# Side-chain edits to a minibinder against a YlbF family regulator

The binder covers a mostly helical surface of a YlbF family regulator from a Verrucomicrobiota bacterium, where hydrophobic side chains lie among glutamines and charged residues. All structures and effects on binding described here are model predictions, untested by experiment.

Target: MQSSIEESAIQKKTLELCESIVSHPDFQKLRGHVESFLQNSEARDQYNALVEQSQMLEHRQQTGGIITQEEVKSFEAQRESVLKDPAVSSFLTAQQEIQTIQQFIGSYVTKTFELGRTPSEDDFSGGSCGSGCGCH

Starting binder, 76 residues: MSKRKRLDVLGWIRMLAAVARIKKEGLSPEEKLRRARETAARMRRYFLSSGEFDEEDIDEVVEEMYQLMLNLLNYQ

Structure prediction before any mutation:
């Protein structure tokens, strides 16, 4: 019973955190933008076509072929068109905001295990080595 | 600020192709994160060797690309 209560305290706080995420003022709006994009077949098809083109061009380059200047300009125009589509831009913005929340929470949890104490904002001000660096 | 560069067209092509490969593998969220970090490291080396970026700008460009990769990997 007593160890169950202690384990429940961590579970309870985790559930309360999840409830805070769901109750975030814009969370349901952000999920709405994601769901709208998933239901927008025209926007999805335009994005997927851009991805398919990138795969083809990268494969050609990796196998010794040449990407023509016309293909570069066409890809660039297609990319701009896709990223300016309101459904795509709203989706990417919503996903970025959701990702920011996830990264904030994850960084605090990770830092807690590293430090063995509750982090403060100062614990995150250290420099980084950039992506792929093995700094601890 | 003429020194601040965004991801160029070849960088976009390579980033989107990498996202598509990572998605196809059906990886866990943690494994997708690892693969995205590996891609960012390779792209950093490529940008360094290309001579088209000032070294000060490369970390910013790679970080922006990495965050966009994570965003795109969360799309079903």
């Amino acid at each position: 019973m007593q160890s169950s209560i202690e384990e429940s305290a961590i579970q309870k706080k985790t559930l309360e955190l999840c409830e805070s995420i769901v109750s975030h003022p814009d969370f349901q709006k952000l999920r709405g933008h994601v769901e709208s994009f998933l239901q927008n077949s025209e926007a999805r098809d335009q994005y997927n076509a851009l991805v398919e083109q990138s795969q083809m061009l990268e494969h050609r380059q990796q196998t010794g072929g040449i990407i023509t200047q016309e293909e570069v300009k066409s890809f660039e125009a297609q990319r701009e068109s896709v990223l300016k589509d309101p459904a795509v831009s709203s989706f990417l913005t919503a996903q970025q905001e959701i990702q920011t929340i996830q990264q904030f929470i994850g960084s605090y949890v990770t830092k807690t295990f590293e430090l063995g104490r509750t982090p403060s904002e100062d614990d995150f001000s250290g420099g980084s080595c950039g992506s792929g660096c093995g700094c601890h | 600020m003429s020194k601040r560069k965004r991801l160029d067209v070849l960088g976009w092509i390579r980033m989107l192709a990498a996202v598509a490969r990572i998605k196809k593998e059906g990886l866990s969220p943690e494994e997708k994160l690892r693969r995205a970090r590996e891609t960012a490291a390779r792209m950093r080396r490529y940008f360094l060797s290309s001579g088209e970026f000032d070294e000060e700008d490369i970390d910013e460009v790679v970080e922006e690309m990495y965050q966009l990769m994570l965003n795109l990997l969360n799309y079903q």

Binder helix 1 lies along target residues L50 to L83, while helix 3 meets target L38 and Y47 and the stretch from F91 to Q103. Each mutant is compared with the template, the best design so far, which is initially the starting binder.

## I13W

I13W ranks far lower than the template. Binder I13, in helix 1, sits against target S54, L57, E58 and F75, and with tryptophan there the model cannot place the binder reliably. The indole is probably too large for so enclosed a site.

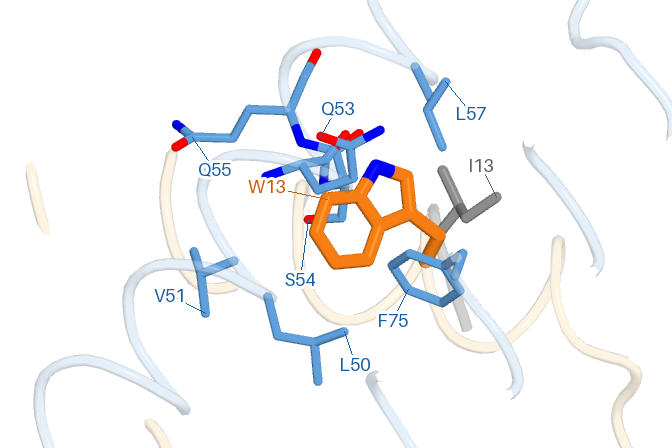
I13W overlaid on the template's pose near target S54, L57 and F75, with the old side chain gray, the new one orange and target residues blue. The close-ups each come from a single predicted structure, whose polar contacts are dashed; some don't hold up in repeat predictions, and the text doesn't count them.

## W12M/A41V/N71I

The W12M/A41V/N71I mutant underperforms badly in silico and has no dependable binding mode. In the template, W12 of helix 1 covers target F75, R79 and L83, while N71 of helix 3 hydrogen-bonds to the backbone of target L92. Binder A41, in helix 2, makes no lasting contact. This mutant alone cannot show which edit is responsible.

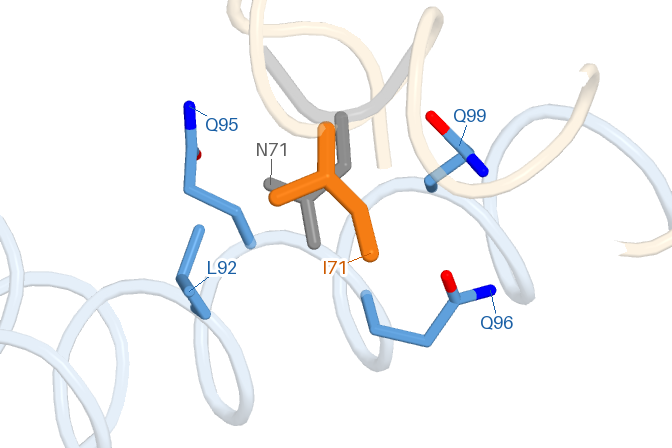
N71I overlaid on the template's pose, with target L92, Q95, Q96 and Q99.

## L72Y

L72Y is computed to be strongly unfavorable. The helix 3 leucine rests against target Y47, whereas the tyrosine mutant finds no well-defined position. A longer, rigid ring ending in a hydroxyl may not fit the space leucine fills.

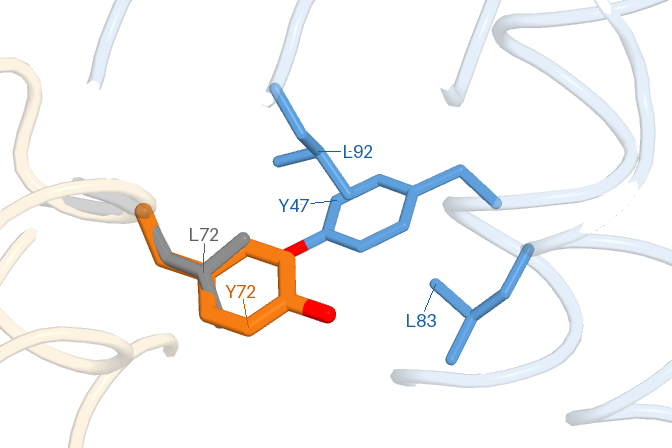
L72Y superposed on the template's pose, beside target Y47, L83 and L92.

## V9K

With V9K, the design ranks far lower. Binder V9, early in helix 1, touches target V72 and E76. Lysine could in principle pair with that glutamate, yet the modelled complex becomes uncertain, suggesting that compact nonpolar packing matters more here than complementary charge.

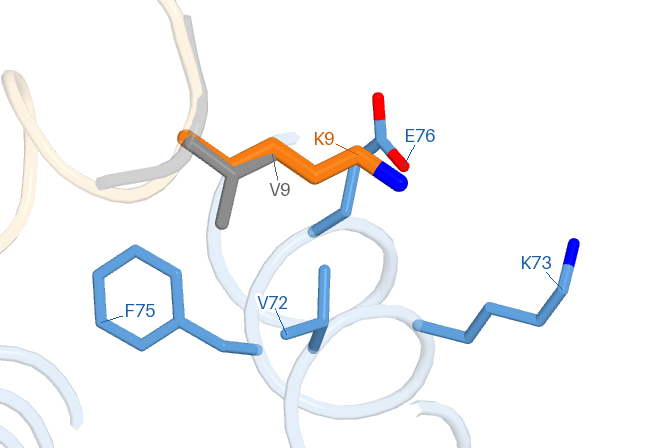
V9K overlaid on the template's pose, with target V72, K73, F75 and E76.

## L10R/L16S/A17V

L10R/L16S/A17V underperforms the template by a wide margin in silico. All three positions are in helix 1: L10 meets target Q61, L16 meets L50 and S54, and A17 meets Q55 and E58. The mutant cannot be docked with confidence. Serine removes hydrophobic surface and valine adds branching close to the target, but their effects cannot be separated from the arginine's.

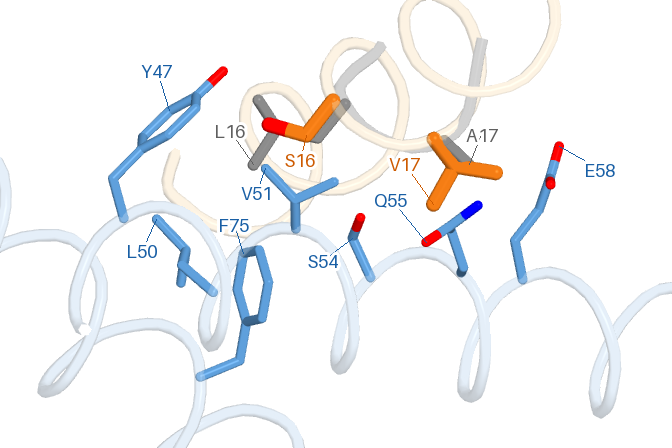
L16S and A17V on the template's pose, near target L50, S54, Q55 and E58.

## L10F/L16R/A17E

At the same positions, L10F/L16R/A17E also ranks far lower, and its placement is unresolved. Arginine would bring a charge to the nonpolar contact with target L50, and glutamate would approach the like charge of target E58. Either is a plausible cost, as is the ring at binder position 10.

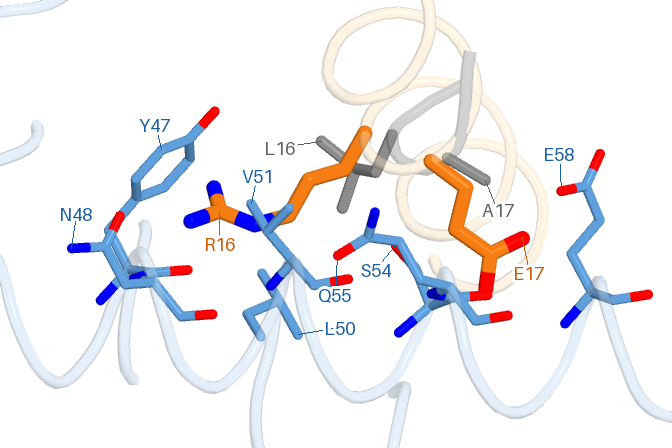
L16R and A17E on the template's pose, near target L50, V51, S54 and E58.

## V9T/A17G/R21K

The combination V9T/A17G/R21K is computed to be highly unfavorable. These conservative-looking edits leave no trustworthy interface. Threonine puts a hydroxyl where valine meets target V72, glycine removes the methyl facing Q55 and E58 and tends to loosen helices, and lysine shortens the side chain that forms a salt bridge with E58. Any of them could contribute.

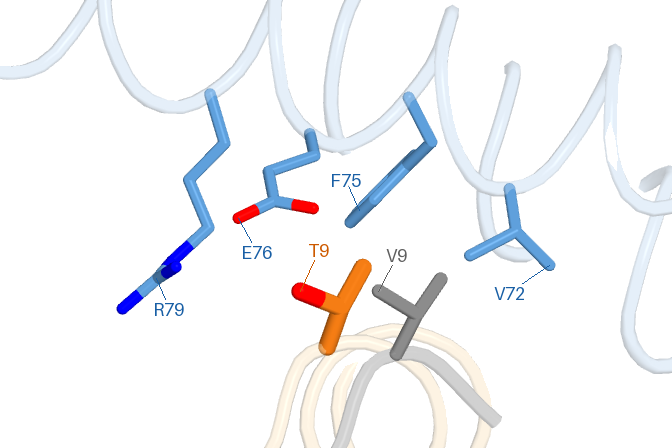
V9T with target V72, F75, E76 and R79.

## L16M

L16M ranks far below the template. Leucine lies against target L50 and S54, and methionine, although similarly hydrophobic, gives no reliable complex. The site appears to need leucine's branched shape, which the serine and arginine tried earlier also lack.

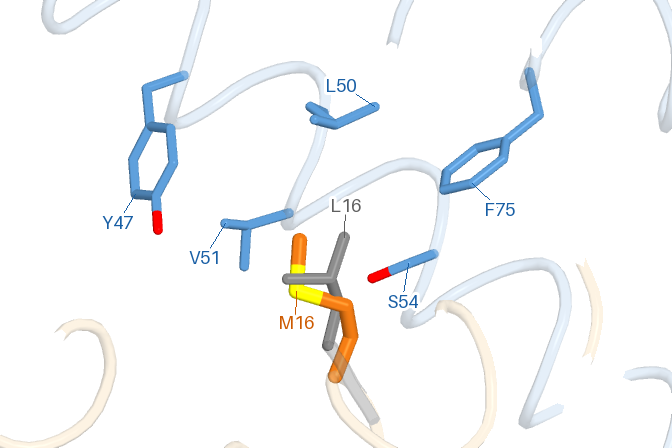
L16M among target Y47, L50, V51, S54 and F75.

## V9M

In silico, V9M underperforms severely. Valine's contact with target V72 and E76 gives way to an uncertain placement. Since methionine is uncharged, the length it shares with lysine is a likelier problem than charge alone.

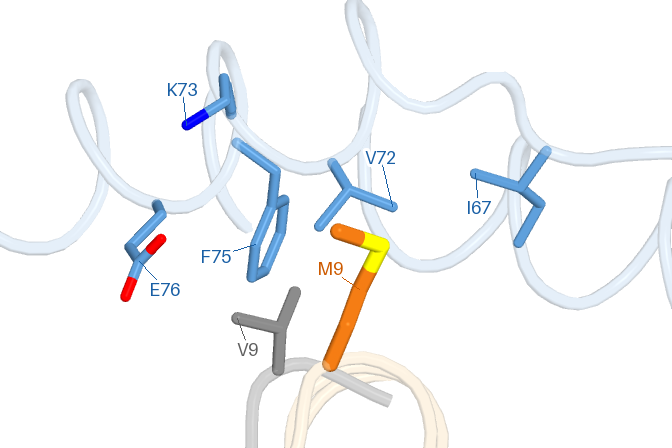
V9M superposed on the template's pose, near target I67, V72, F75 and E76.

## S49A/Y66F/N74S

S49A/Y66F/N74S ranks about level with the template. Binder positions 49 (helix 2) and 66 (helix 3) have no persistent target contact before or after. N74 makes a backbone hydrogen bond to target Q95, and S74 still hydrogen-bonds to that glutamine, which may explain the tolerance. The template is unchanged.

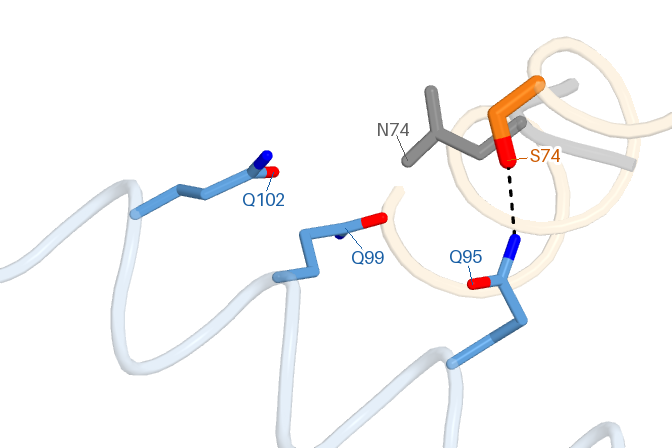
N74S with target Q95, Q99 and Q102.

## N71I

On its own, N71I outperforms the template in silico. Asparagine touches target L92 and Q95, hydrogen-bonds to the L92 backbone and makes a backbone hydrogen bond to Q99. Isoleucine instead lies against Q95 and Q96. Elsewhere, binder A17 gains a backbone hydrogen bond to target S54, while binder N74 loses its bond to Q95.

Glutamine's methylene groups offer a nonpolar surface, and covering them may be worth more than asparagine's polar contacts. This mutant becomes the template.

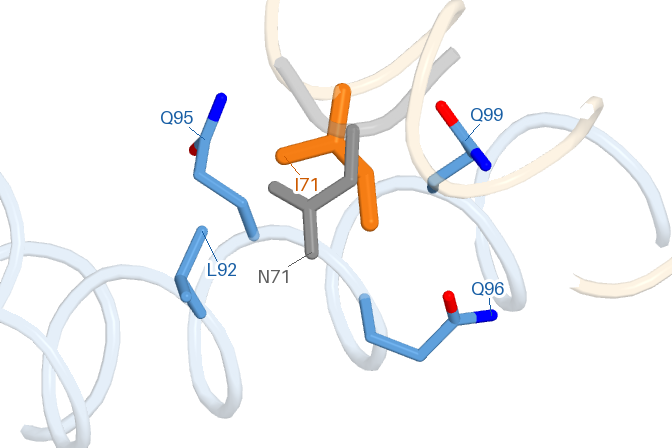
N71I beside target L92, Q95, Q96 and Q99.

## W12M

Added to the new template, W12M ranks far lower. Tryptophan spans target R79 and L83, and without it the model cannot settle on a complex. Methionine probably cannot replace a broad, flat ring lying against arginine and leucine. The edit could therefore account for the W12M/A41V/N71I result without any effect of A41V.

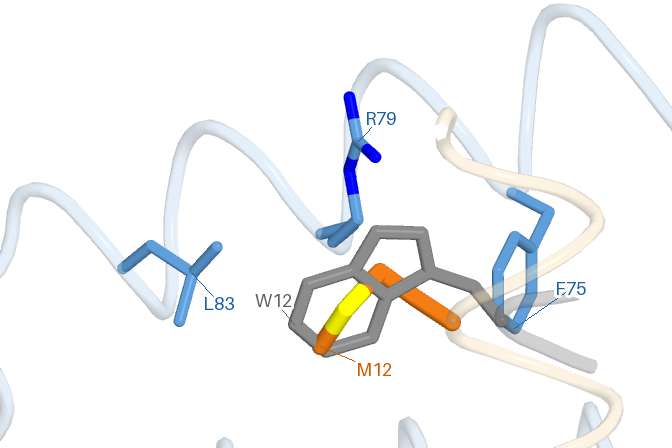
W12M overlaid on the template's pose, with target F75, R79 and L83.

## L16M/A17H/L70S

L16M/A17H/L70S is computed to be very unfavorable, with no credible docking. Histidine adds bulk where alanine closely approaches target S54, Q55 and E58, and serine shortens the helix 3 side chain that touches Q99. Because L16M was already damaging alone, little can be concluded about the other two edits.

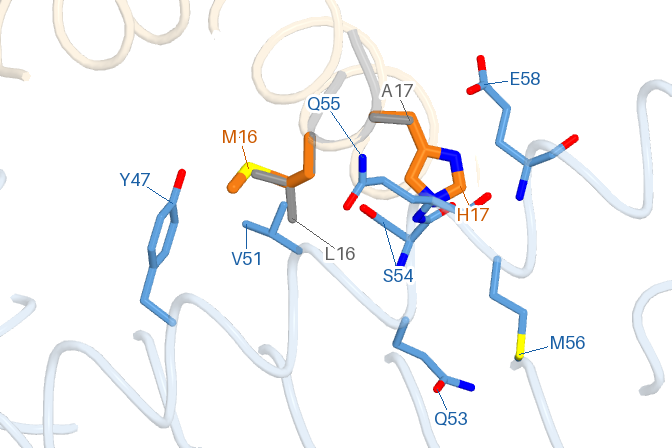
L16M and A17H on the template's pose, near target Y47, V51, S54, Q55 and E58.

## K3A/D59N/L68M

The K3A/D59N/L68M mutant ranks higher than the template. Positions 3 (helix 1) and 59 (helix 3) make no regular target contact in either design, and methionine at 68 only grazes target L92, as leucine did.

The differences arise elsewhere. Binder M1 now meets target V72 and K73, and binder K5 meets E76, while W12 loses its contact with F75 and Q67 its backbone hydrogen bond to Q99. A closer fit of the binder's N-terminus may help, but the edited residues' own contacts do not explain the gain. All three edits pass into the template.

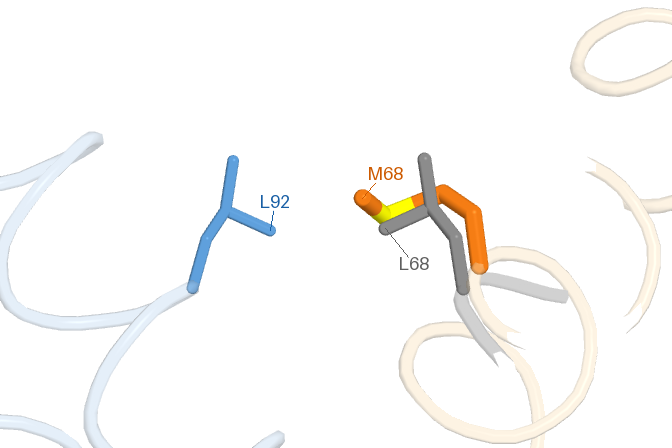
L68M next to target L92.

## V9E/W12E/A17Y

V9E/W12E/A17Y underperforms heavily in silico, and its binding mode is undetermined. Glutamate at 9 would face target V72, F75 and the acidic E76. Glutamate at 12 might pair with R79 but gives up the ring covering L83, and tyrosine would likely crowd the alanine site by Q55 and E58. Their individual shares are unknown.

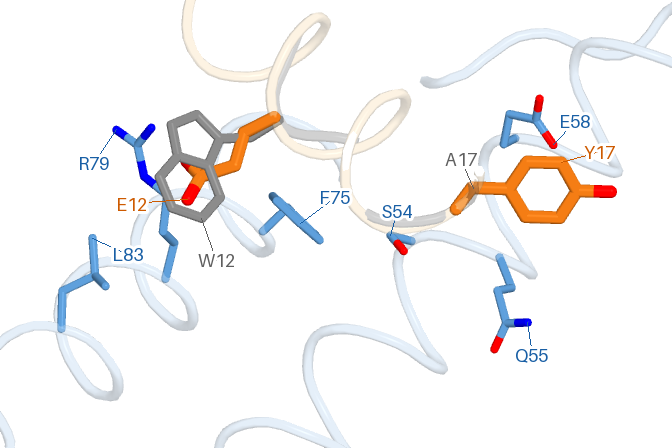
W12E and A17Y on the template's pose, near target S54, Q55, E58, F75, R79 and L83.

## Y46L

Y46L is computed to be roughly neutral. The helix 2 tyrosine hydrogen-bonds to target Q61, whereas leucine makes no sustained contact. Binder L16 also loses touch with target S54, and binder K5 comes near the like-charged R79. The tyrosine's hydrogen bond seems dispensable, but the edit is not carried forward.

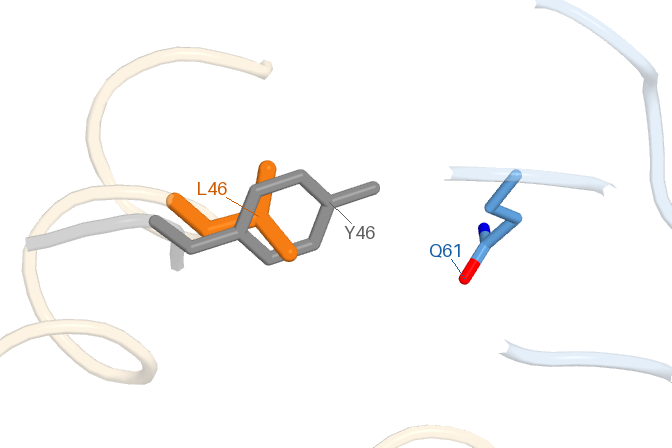
Y46L with target Q61.

## Final design

The best design carries K3A/D59N/L68M/N71I. It ranks far higher than the starting binder, and its interface is predicted with confidence.

Final binder: MSARKRLDVLGWIRMLAAVARIKKEGLSPEEKLRRARETAARMRRYFLSSGEFDEEDINEVVEEMYQMMLILLNYQ

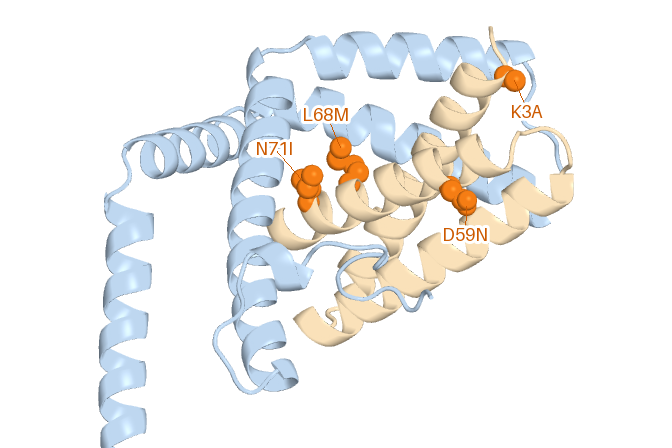
The final complex, with the target pale blue, the binder pale orange and side chains that differ from the start as orange spheres.

## What the predictions favor

The predictions favor a closely fitted hydrophobic face on binder helix 1. It needs a compact valine at 9 against target V72, F75 and E76, tryptophan's broad ring at 12 over R79 and L83, isoleucine at 13 by L57 and F75, and leucine at 16 by L50. Alanine at 17 is the prudent choice, although it was only edited alongside other positions. In the final model, binder K5, D8 and R21 flank this face with salt bridges to target E76, R79 and E58, respectively, whose individual value is untested.

On helix 3, the predictions favor isoleucine over asparagine at 71, against target Q95 and Q96, and leucine over tyrosine at 72, against Y47. Binder positions 46, 49, 66 and 74 tolerate the edits tried. The edits to avoid are larger rings at 13 or 72, a long or charged side chain at 9, and methionine at 9, 12 or 16, where hydrophobicity without the matching shape appears insufficient.